User: The target is a rhodanese-related sulfurtransferase from Campylobacterales, possibly just one domain of it.

Target sequence: MNAYPTKDLFREKRKLPIIDIRTEQEWIQTGILEKSHTITFFDEMGNYNIESFLAELHGIIGKGKDNEFMLICRTGSRTGQIANYLAQSGYKPINLAGGIHYVLAQKSYEIVPYKK

The starting antibody Fv: VH: QVQLVQSGAEVKKPGASVKVSCKASGYTSYYYLLHWVRQAPGQGLEWMGTINANFGYTNYAQKFQGRVSMTRDTSTSTVYMELSSLRYEDTAVYYCARIEYTAGIIGGQHHLDYSVYWGQGTLVTVSS VL: QSVLTQPASVSGSPGQSITISCTGTSSNVLGDDGYSWYQQHPGKAPKLMIYEVSKRPSGVSSRFSGSKSGNTASLTISGLQAEDEADYYCFSEESSGNSVFGGGTKLTVL

Backbone model:
């Protein structure tokens, strides 16, 4: 499912975890959404390890696939691919269309500095 | 709607430093990225570095690491680029390029727009 | 450090289509997000023509289009007009925080 990260979306879905799948350098450069979970999917070379990503994701949503969660990246492109992949496996991702750039443009959610 | 005005042309000697300013006016976003880009006579565009407005985080091209400093003054909506240890090959027009993101609804659909505003350029001439 | 390679020049006749290539030396984790194209007429600041590989900013003619396959981005200009004669630069933003311009391509309209 794709949804724009508007103030209304964040209010409606306020209990859902937000997973920021970007790289550490990207988090440093822009900051991150307050209370989001920073879990890199693609490294700087575009490589990924699905087993490692799922292990971290399960630490947030549990091992069940029924809990919704939000995915965010720079513009929504990477998380669109990831959301499609996870949905085919029975997960319930919400891709934040327009990514953190949309959030910054709308001021729809608090952005805080990334802490290592 | 955003206008960028840069400081005037400068003539410097080798080994000196130069500080170029880029002031924004008009409607401005609190969040922006600003690149400094230079162009030597007859040459292409060269990226020098970026400053993130929100936290002042900077990234510099490796070529300029140690010689360039980018800072901001939020009270005056001005970003500065300082280049030290000037050489003859630093003779160039220096541009600031400000990236802003805007969101809107067109025809009932959400859009994310990407706007780039350029300053007029600042000629820096390094000569003895 | 990434390098973006463009042809030094391309030419076409009015009404024709041309394509300018931009080939990178390494993968870019940003994928489509990091590629843009700028037009520069002599003596003027550059102008954004394409961002995120294929998106046009407001006010840019639909004659301009962009695409990417692997590490090669392409700018296509259809229905060439005299005012399209300019220098064209690709630009890549990387997740590392590094950015780079291609060497530029001079477009001549014959």
């Amino acid at each position: 499912m794709n949804a724009y990260p508007t103030k209304d979306l964040f209010r409606e879905k306020r209990k859902l975890p937000i997973i920021d799948i970007r790289t550490e350098q990207e988090w440093i450069q822009t900051g991150i959404l307050e209370k989001s979970h920073t879990i890199t999917f693609f490294d700087e070379m575009g490589n990924y390890n699905i087993e490692s990503f799922l292990a971290e994701l399960h630490g947030i949503i549990g091992k069940g696939k029924d809990n919704e969660f939000m995915l965010i990246c720079r513009t929504g492109s990477r998380t669109g691919q990831i959301a499609n992949y996870l949905a085919q496996s029975g997960y319930k991702p919400i891709n934040l269309a327009g990514g953190i750039h949309y959030v910054l443009a709308q001021k729809s959610y608090e952005i805080v500095p990334y802490k290592k | 709607q955003v206008q960028l005005v840069q400081s005037g042309a400068e003539v410097k000697k080798p080994g000196a430093s130069v500080k170029v300013s880029c002031k924004a006016s008009g409607y401005t976003s609190y969040y922006y990225l600003l690149h400094w880009v230079r162009q030597a006579p007859g040459q292409g565009l060269e990226w020098m570095g970026t400053i993130n407005a929100n936290f002042g985080y900077t990234n510099y091209a490796q070529k300029f690491q140690g010689r360039v400093s980018m800072t901001r003054d939020t009270s005056t909506s001005t970003v500065y680029m300082e280049l030290s240890s000037l050489r003859y090959e630093d003779t160039a027009v220096y541009y600031c390029a400000r990236i802003e993101y805007t969101a809107g609804i067109i025809g009932g659909q959400h859009h994310l727009d990407y706007s780039v505003y350029w300053g007029q350029g600042t000629l820096v001439t390094v000569s003895s | 450090q990434s390098v973006l390679t463009q042809p030094a020049s391309v030419s076409g006749s009015p009404g024709q289509s041309i394509t300018i290539s931009c080939t990178g030396t390494s993968s870019n984790v940003l994928g489509d997000d990091g590629y843009s194209w700028y037009q520069q007429h002599p003596g003027k600041a550059p102008k954004l023509m394409i961002y995120e590989v294929s998106k046009r900013p407001s006010g840019v003619s639909s004659r301009f289009s962009g695409s990417k396959s692997g590490n090669t981005a392409s700018l296509t200009i259809s229905g060439l007009q005299a005012e399209d004669e300019a220098d064209y630069y690709c630009f890549s933003e990387e997740s590392s925080g590094n950015s780079v311009f291609g060497g530029g391509t001079k477009l001549t309209v014959l």

Where is the site?

Advisor: Numbering each chain sequentially, it spans the target's helix around Gln29, the helix from His101 to Gln106, and loops carrying Glu44 and Arg74. Structures and binding changes here are all computed, not measured. Each candidate is compared with the working design, the best so far.

User: Light-chain Glu93 forms a salt bridge with target Arg74, and light-chain Ser96 grazes Gln25, Gln29 and Glu44. Is E93D/S96Q a predicted gain, loss or wash?

Advisor: A loss. Asp93 keeps the bridge and Gln96 packs against Glu44, so the contacts offer no clear explanation.

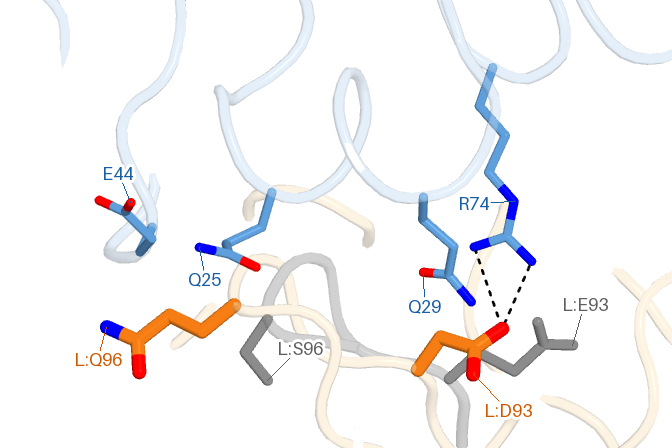
Light-chain E93D/S96Q near Gln25, Gln29, Glu44 and Arg74, with old side chains gray, new ones orange and target residues blue. In every panel, a dashed line is a polar contact in that particular model; the discussion ignores those that don't recur across predictions.

User: Heavy-chain Phe55 rests on target Thr30, Ile111, Val112 and Pro113. What does F55L, with light-chain S96N, do to predicted affinity?

Advisor: Leaves it about the same. Leu55 retains only Thr30, while Asn96 meets Glu44. Either the lost packing matters little or the swaps offset each other.

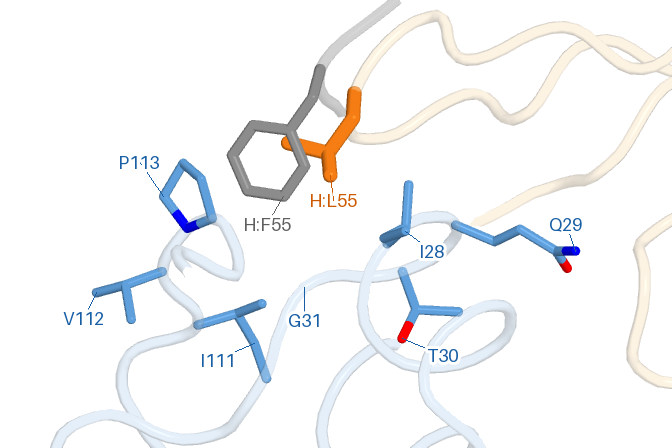
Heavy-chain F55L with target Thr30, Ile111, Val112 and Pro113.

User: Light-chain Ser27 skims target Glu44 and Met45. Where does light-chain S27K/S96A land?

Advisor: On par, by prediction. Lys27 stays peripheral and forms no salt bridge, which may explain why its charge brings no evident benefit. Ala96 packs against Glu44.

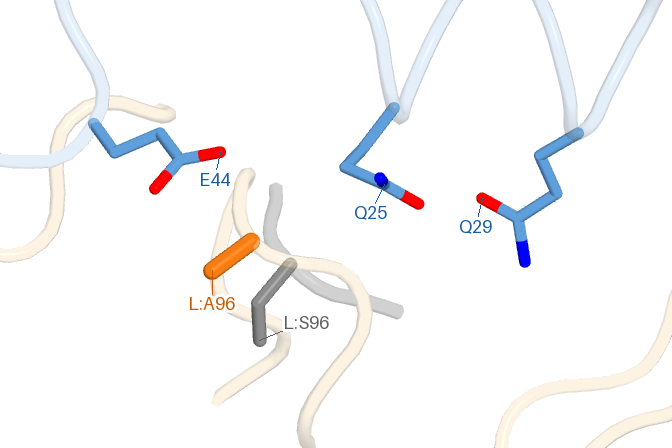
Light-chain S96A with target Gln25, Gln29 and Glu44.

User: Heavy-chain Gly104 brushes target Gln106, and light-chain Gly97 brushes Gln29. Summarise the effect of G104L/G97Q.

Advisor: Reduced predicted binding. Neither new side chain finds a lasting contact. These loops may need glycine's backbone freedom.

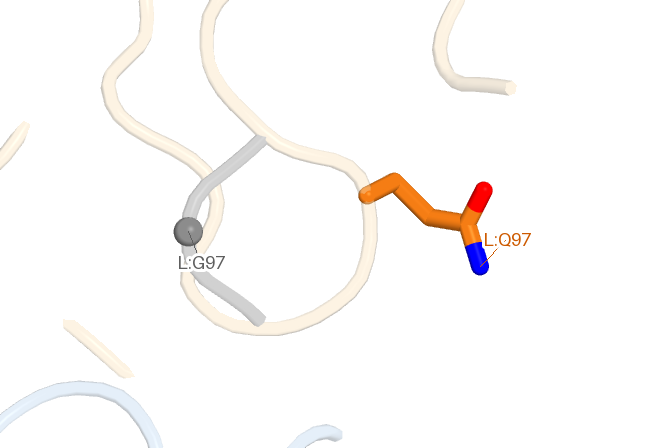
Light-chain G97Q, with the old binder overlaid on the new pose and no target residue near enough to draw.

User: Heavy-chain His110 touches target Tyr4 and Tyr102, hydrogen-bonding to the latter. H110W with light-chain S96H: gain, loss or wash?

Advisor: A large predicted loss. The complex cannot be placed reliably, so its contacts are unknown. Crowding by either larger ring is plausible.

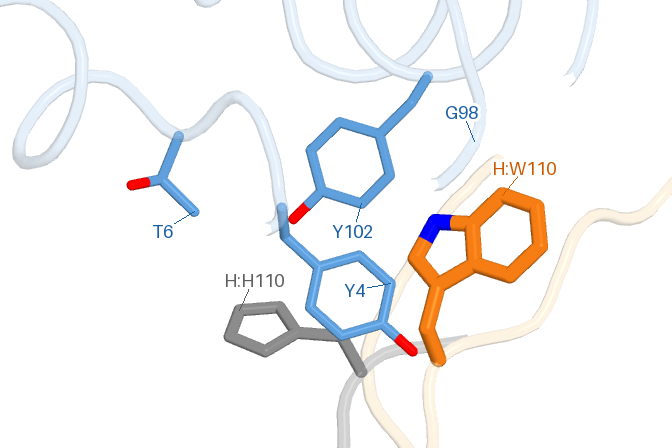
Heavy-chain H110W with target Tyr4, Thr6 and Tyr102.

User: Heavy-chain Asn59 just reaches target Gln29. What does N59D, with light-chain S96G, do to affinity?

Advisor: The prediction drops. Asp59 still grazes Gln29, and Gly96 grazes Gln25 and Glu44. So little changes that the cause is unclear.

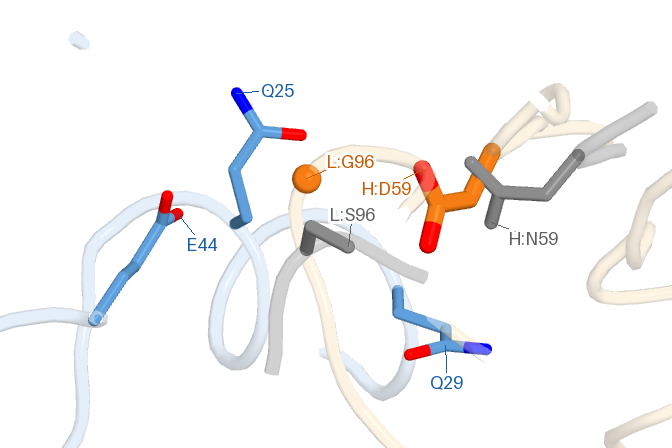
Heavy-chain N59D/light-chain S96G near target Gln25, Gln29 and Glu44.

User: Heavy-chain Tyr57 lies against target Ile28 and Gln29, and light-chain Ser95 against Glu26. Where does Y57V/S95G land?

Advisor: Above the start in predicted binding, so it becomes the working design. Val57 keeps Gln29, Gly95 hydrogen-bonds through its backbone to target Thr23, and light-chain Val29 also reaches Thr23. The light-chain loops may sit more snugly, though neither swap is isolated.

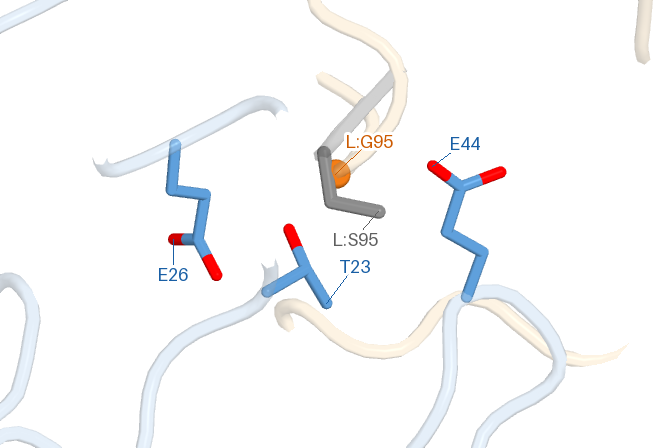
Light-chain S95G with target Thr23, Glu26 and Glu44.

User: Heavy-chain Tyr101 packs against and hydrogen-bonds to target His101. Summarise Y101F together with G95L, at that light-chain glycine by Thr23.

Advisor: Enhanced predicted binding, and both swaps carry forward. Phe101 gives up the hydrogen bond but covers target His101, Leu104 and Ala105, a largely nonpolar patch that suits a plain ring. Leu95 keeps the Thr23 bond, which evidently doesn't require glycine, and adds Glu44. Light-chain Asp33 gains a salt bridge to Arg74. Together these may outweigh some heavy-chain contacts lost at Gln29 and Thr30.

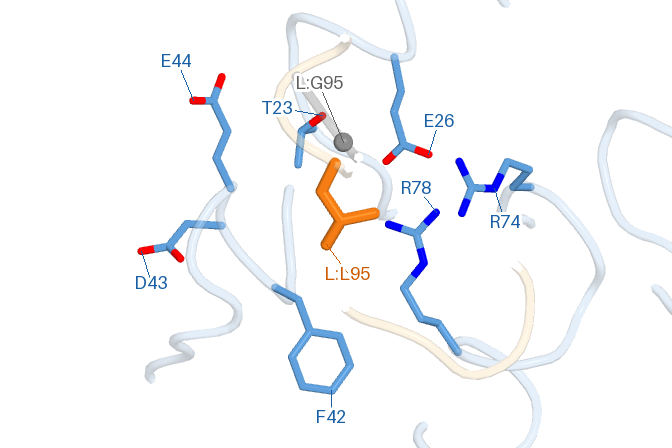
Light-chain G95L with target Thr23, Glu44, Arg74 and Arg78.

User: Heavy-chain His110 still meets both target tyrosines, and light-chain Leu30 now only skims Arg74. H110P/L30G: gain, loss or wash?

Advisor: A predicted wash, so the working design stands. Pro110 keeps Tyr4 but loses Tyr102, which heavy-chain Leu112 picks up. Gly30's backbone hydrogen-bonds to Arg74. The gains and losses may cancel.

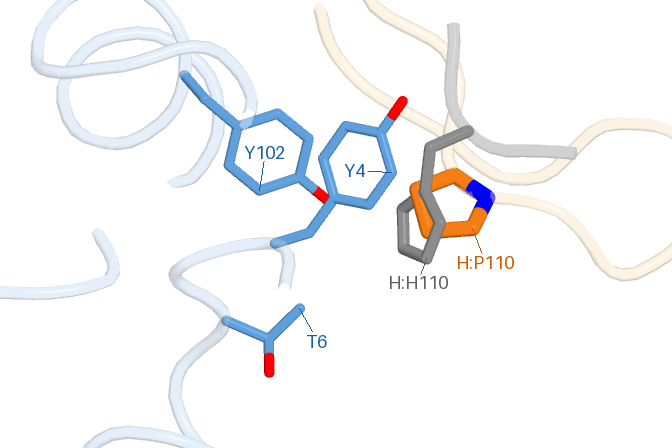
Heavy-chain H110P with target Tyr4, Thr6 and Tyr102.

User: Take heavy-chain Phe101, on the His101 helix, and light-chain Leu95, by Thr23 and Glu44. What does F101S/L95F do to affinity?

Advisor: Reduces it, as modelled. Ser101 hardly reaches target His101 and Ala105, while Phe95 keeps leucine's contacts and adds Arg78. Uncovering the helix is the likelier cost.

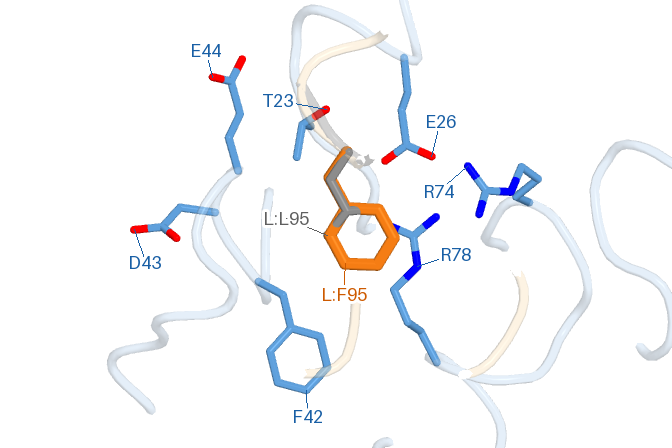
Light-chain L95F with target Thr23, Glu44 and Arg78.

User: Heavy-chain Tyr31 packs on target Thr30 and Leu104 and hydrogen-bonds to Thr30's backbone. Light-chain Gly97 brushes Gln25 and Gln29. Where does Y31F/G97F land?

Advisor: Below the working design in predicted binding. Phe31, lacking the hydroxyl, loses Thr30 and only grazes Leu104. Phe97 meets Glu26 and Gln29, but light-chain Asp33 and Glu93 lose their bonds to Arg74. Those missing polar links probably outweigh the added packing.

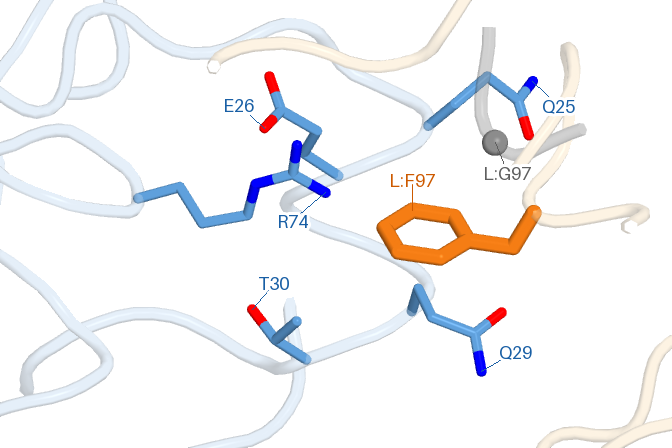
Light-chain G97F with target Gln25, Glu26, Gln29 and Arg74.

User: Summarise heavy-chain F101Y/H110D, replacing the rings that contact the His101 helix and Tyr4.

Advisor: Predicted binding is essentially unaltered. Tyr101 touches only target His101, and Asp110 only Tyr4, while heavy-chain Asn54 and Val57 regain contacts around Gln29 and Thr30. This suggests that either aromatic can serve at 101, and that His110's hydrogen bond is dispensable.

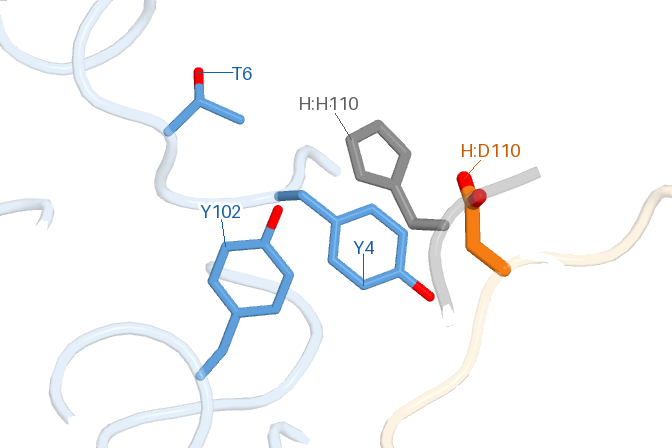
Heavy-chain H110D with target Tyr4, Thr6 and Tyr102.

User: Heavy-chain Asn54 has no stable contact, and Thr102 skims target Ala105. Heavy-chain N54K/T102N: gain, loss or wash?

Advisor: A predicted gain, making this the working design. Lys54 grazes target Ile111, Asn102 still skims Ala105, and heavy-chain Ala103 now packs against Ala105. The effect may be indirect, since such small contact changes explain little.

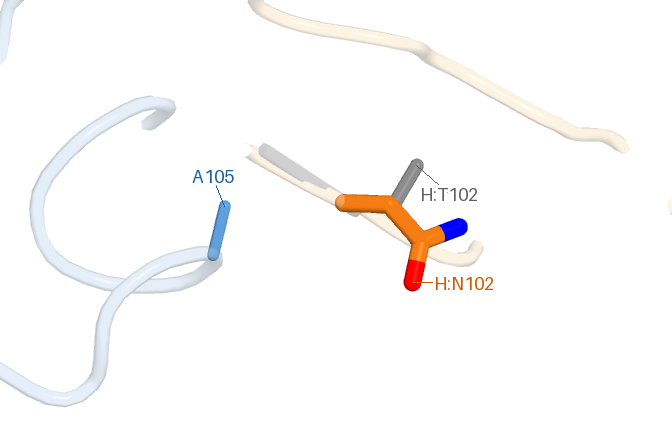
Heavy-chain T102N with target Ala105.

User: Heavy-chain His110 holds target Tyr4 and Tyr102, and light-chain Asp32 brushes Ser77. What does H110P/D32G do to affinity?

Advisor: Leaves the prediction about level. Pro110 only grazes Tyr102 and Gln106, Gly32 has no lasting contact, and heavy-chain Ala103 loses Ala105 and Gln106. The contacts don't explain why this costs so little.

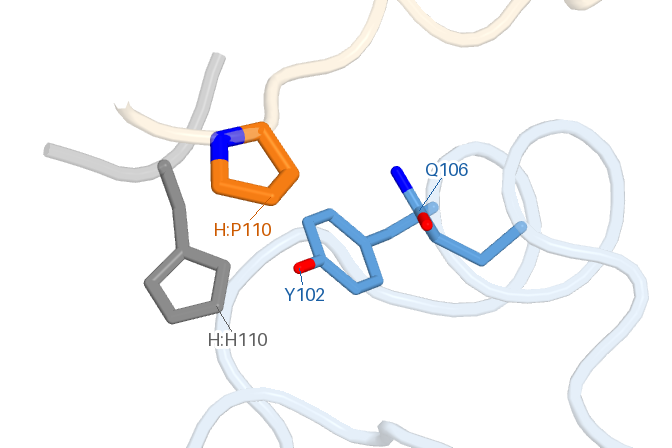
Heavy-chain H110P near target Tyr102 and Gln106, with the old binder overlaid on the new pose.

User: Which design comes out best?

Advisor: The one carrying heavy-chain N54K/Y57V/Y101F/T102N and light-chain S95L. It is predicted to bind far better than the start, with a confidently modelled interface.

Its sequence: VH: QVQLVQSGAEVKKPGASVKVSCKASGYTSYYYLLHWVRQAPGQGLEWMGTINAKFGVTNYAQKFQGRVSMTRDTSTSTVYMELSSLRYEDTAVYYCARIEFNAGIIGGQHHLDYSVYWGQGTLVTVSS VL: QSVLTQPASVSGSPGQSITISCTGTSSNVLGDDGYSWYQQHPGKAPKLMIYEVSKRPSGVSSRFSGSKSGNTASLTISGLQAEDEADYYCFSEELSGNSVFGGGTKLTVL

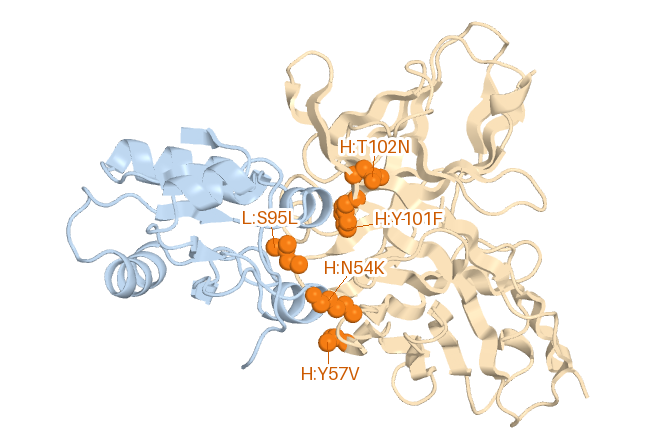
The final complex, with the target pale blue, the binder pale orange and changed side chains as orange spheres.

User: What does this target want from a binder?

Advisor: Since the swaps come in pairs, individual preferences are inferences. On the heavy chain, the predictions favor an aromatic at 101 over target His101, Leu104 and Ala105, and tyrosine at 31 to bond with Thr30's backbone. Phe55 covers target Ile111 to Pro113, though leucine seems tolerated, and valine suffices at 57. Position 110, beside Tyr4 and Tyr102, appears to accept histidine, proline or aspartate.

On the light chain, they favor Asp33 and Glu93 around target Arg74, and leucine at 95 with its backbone bonded to Thr23. They argue against replacing light-chain Gly97, and more tentatively against leucine at heavy-chain 104 or serine at heavy-chain 101. Above all, they disfavor pairing tryptophan at heavy-chain 110 with histidine at light-chain 96.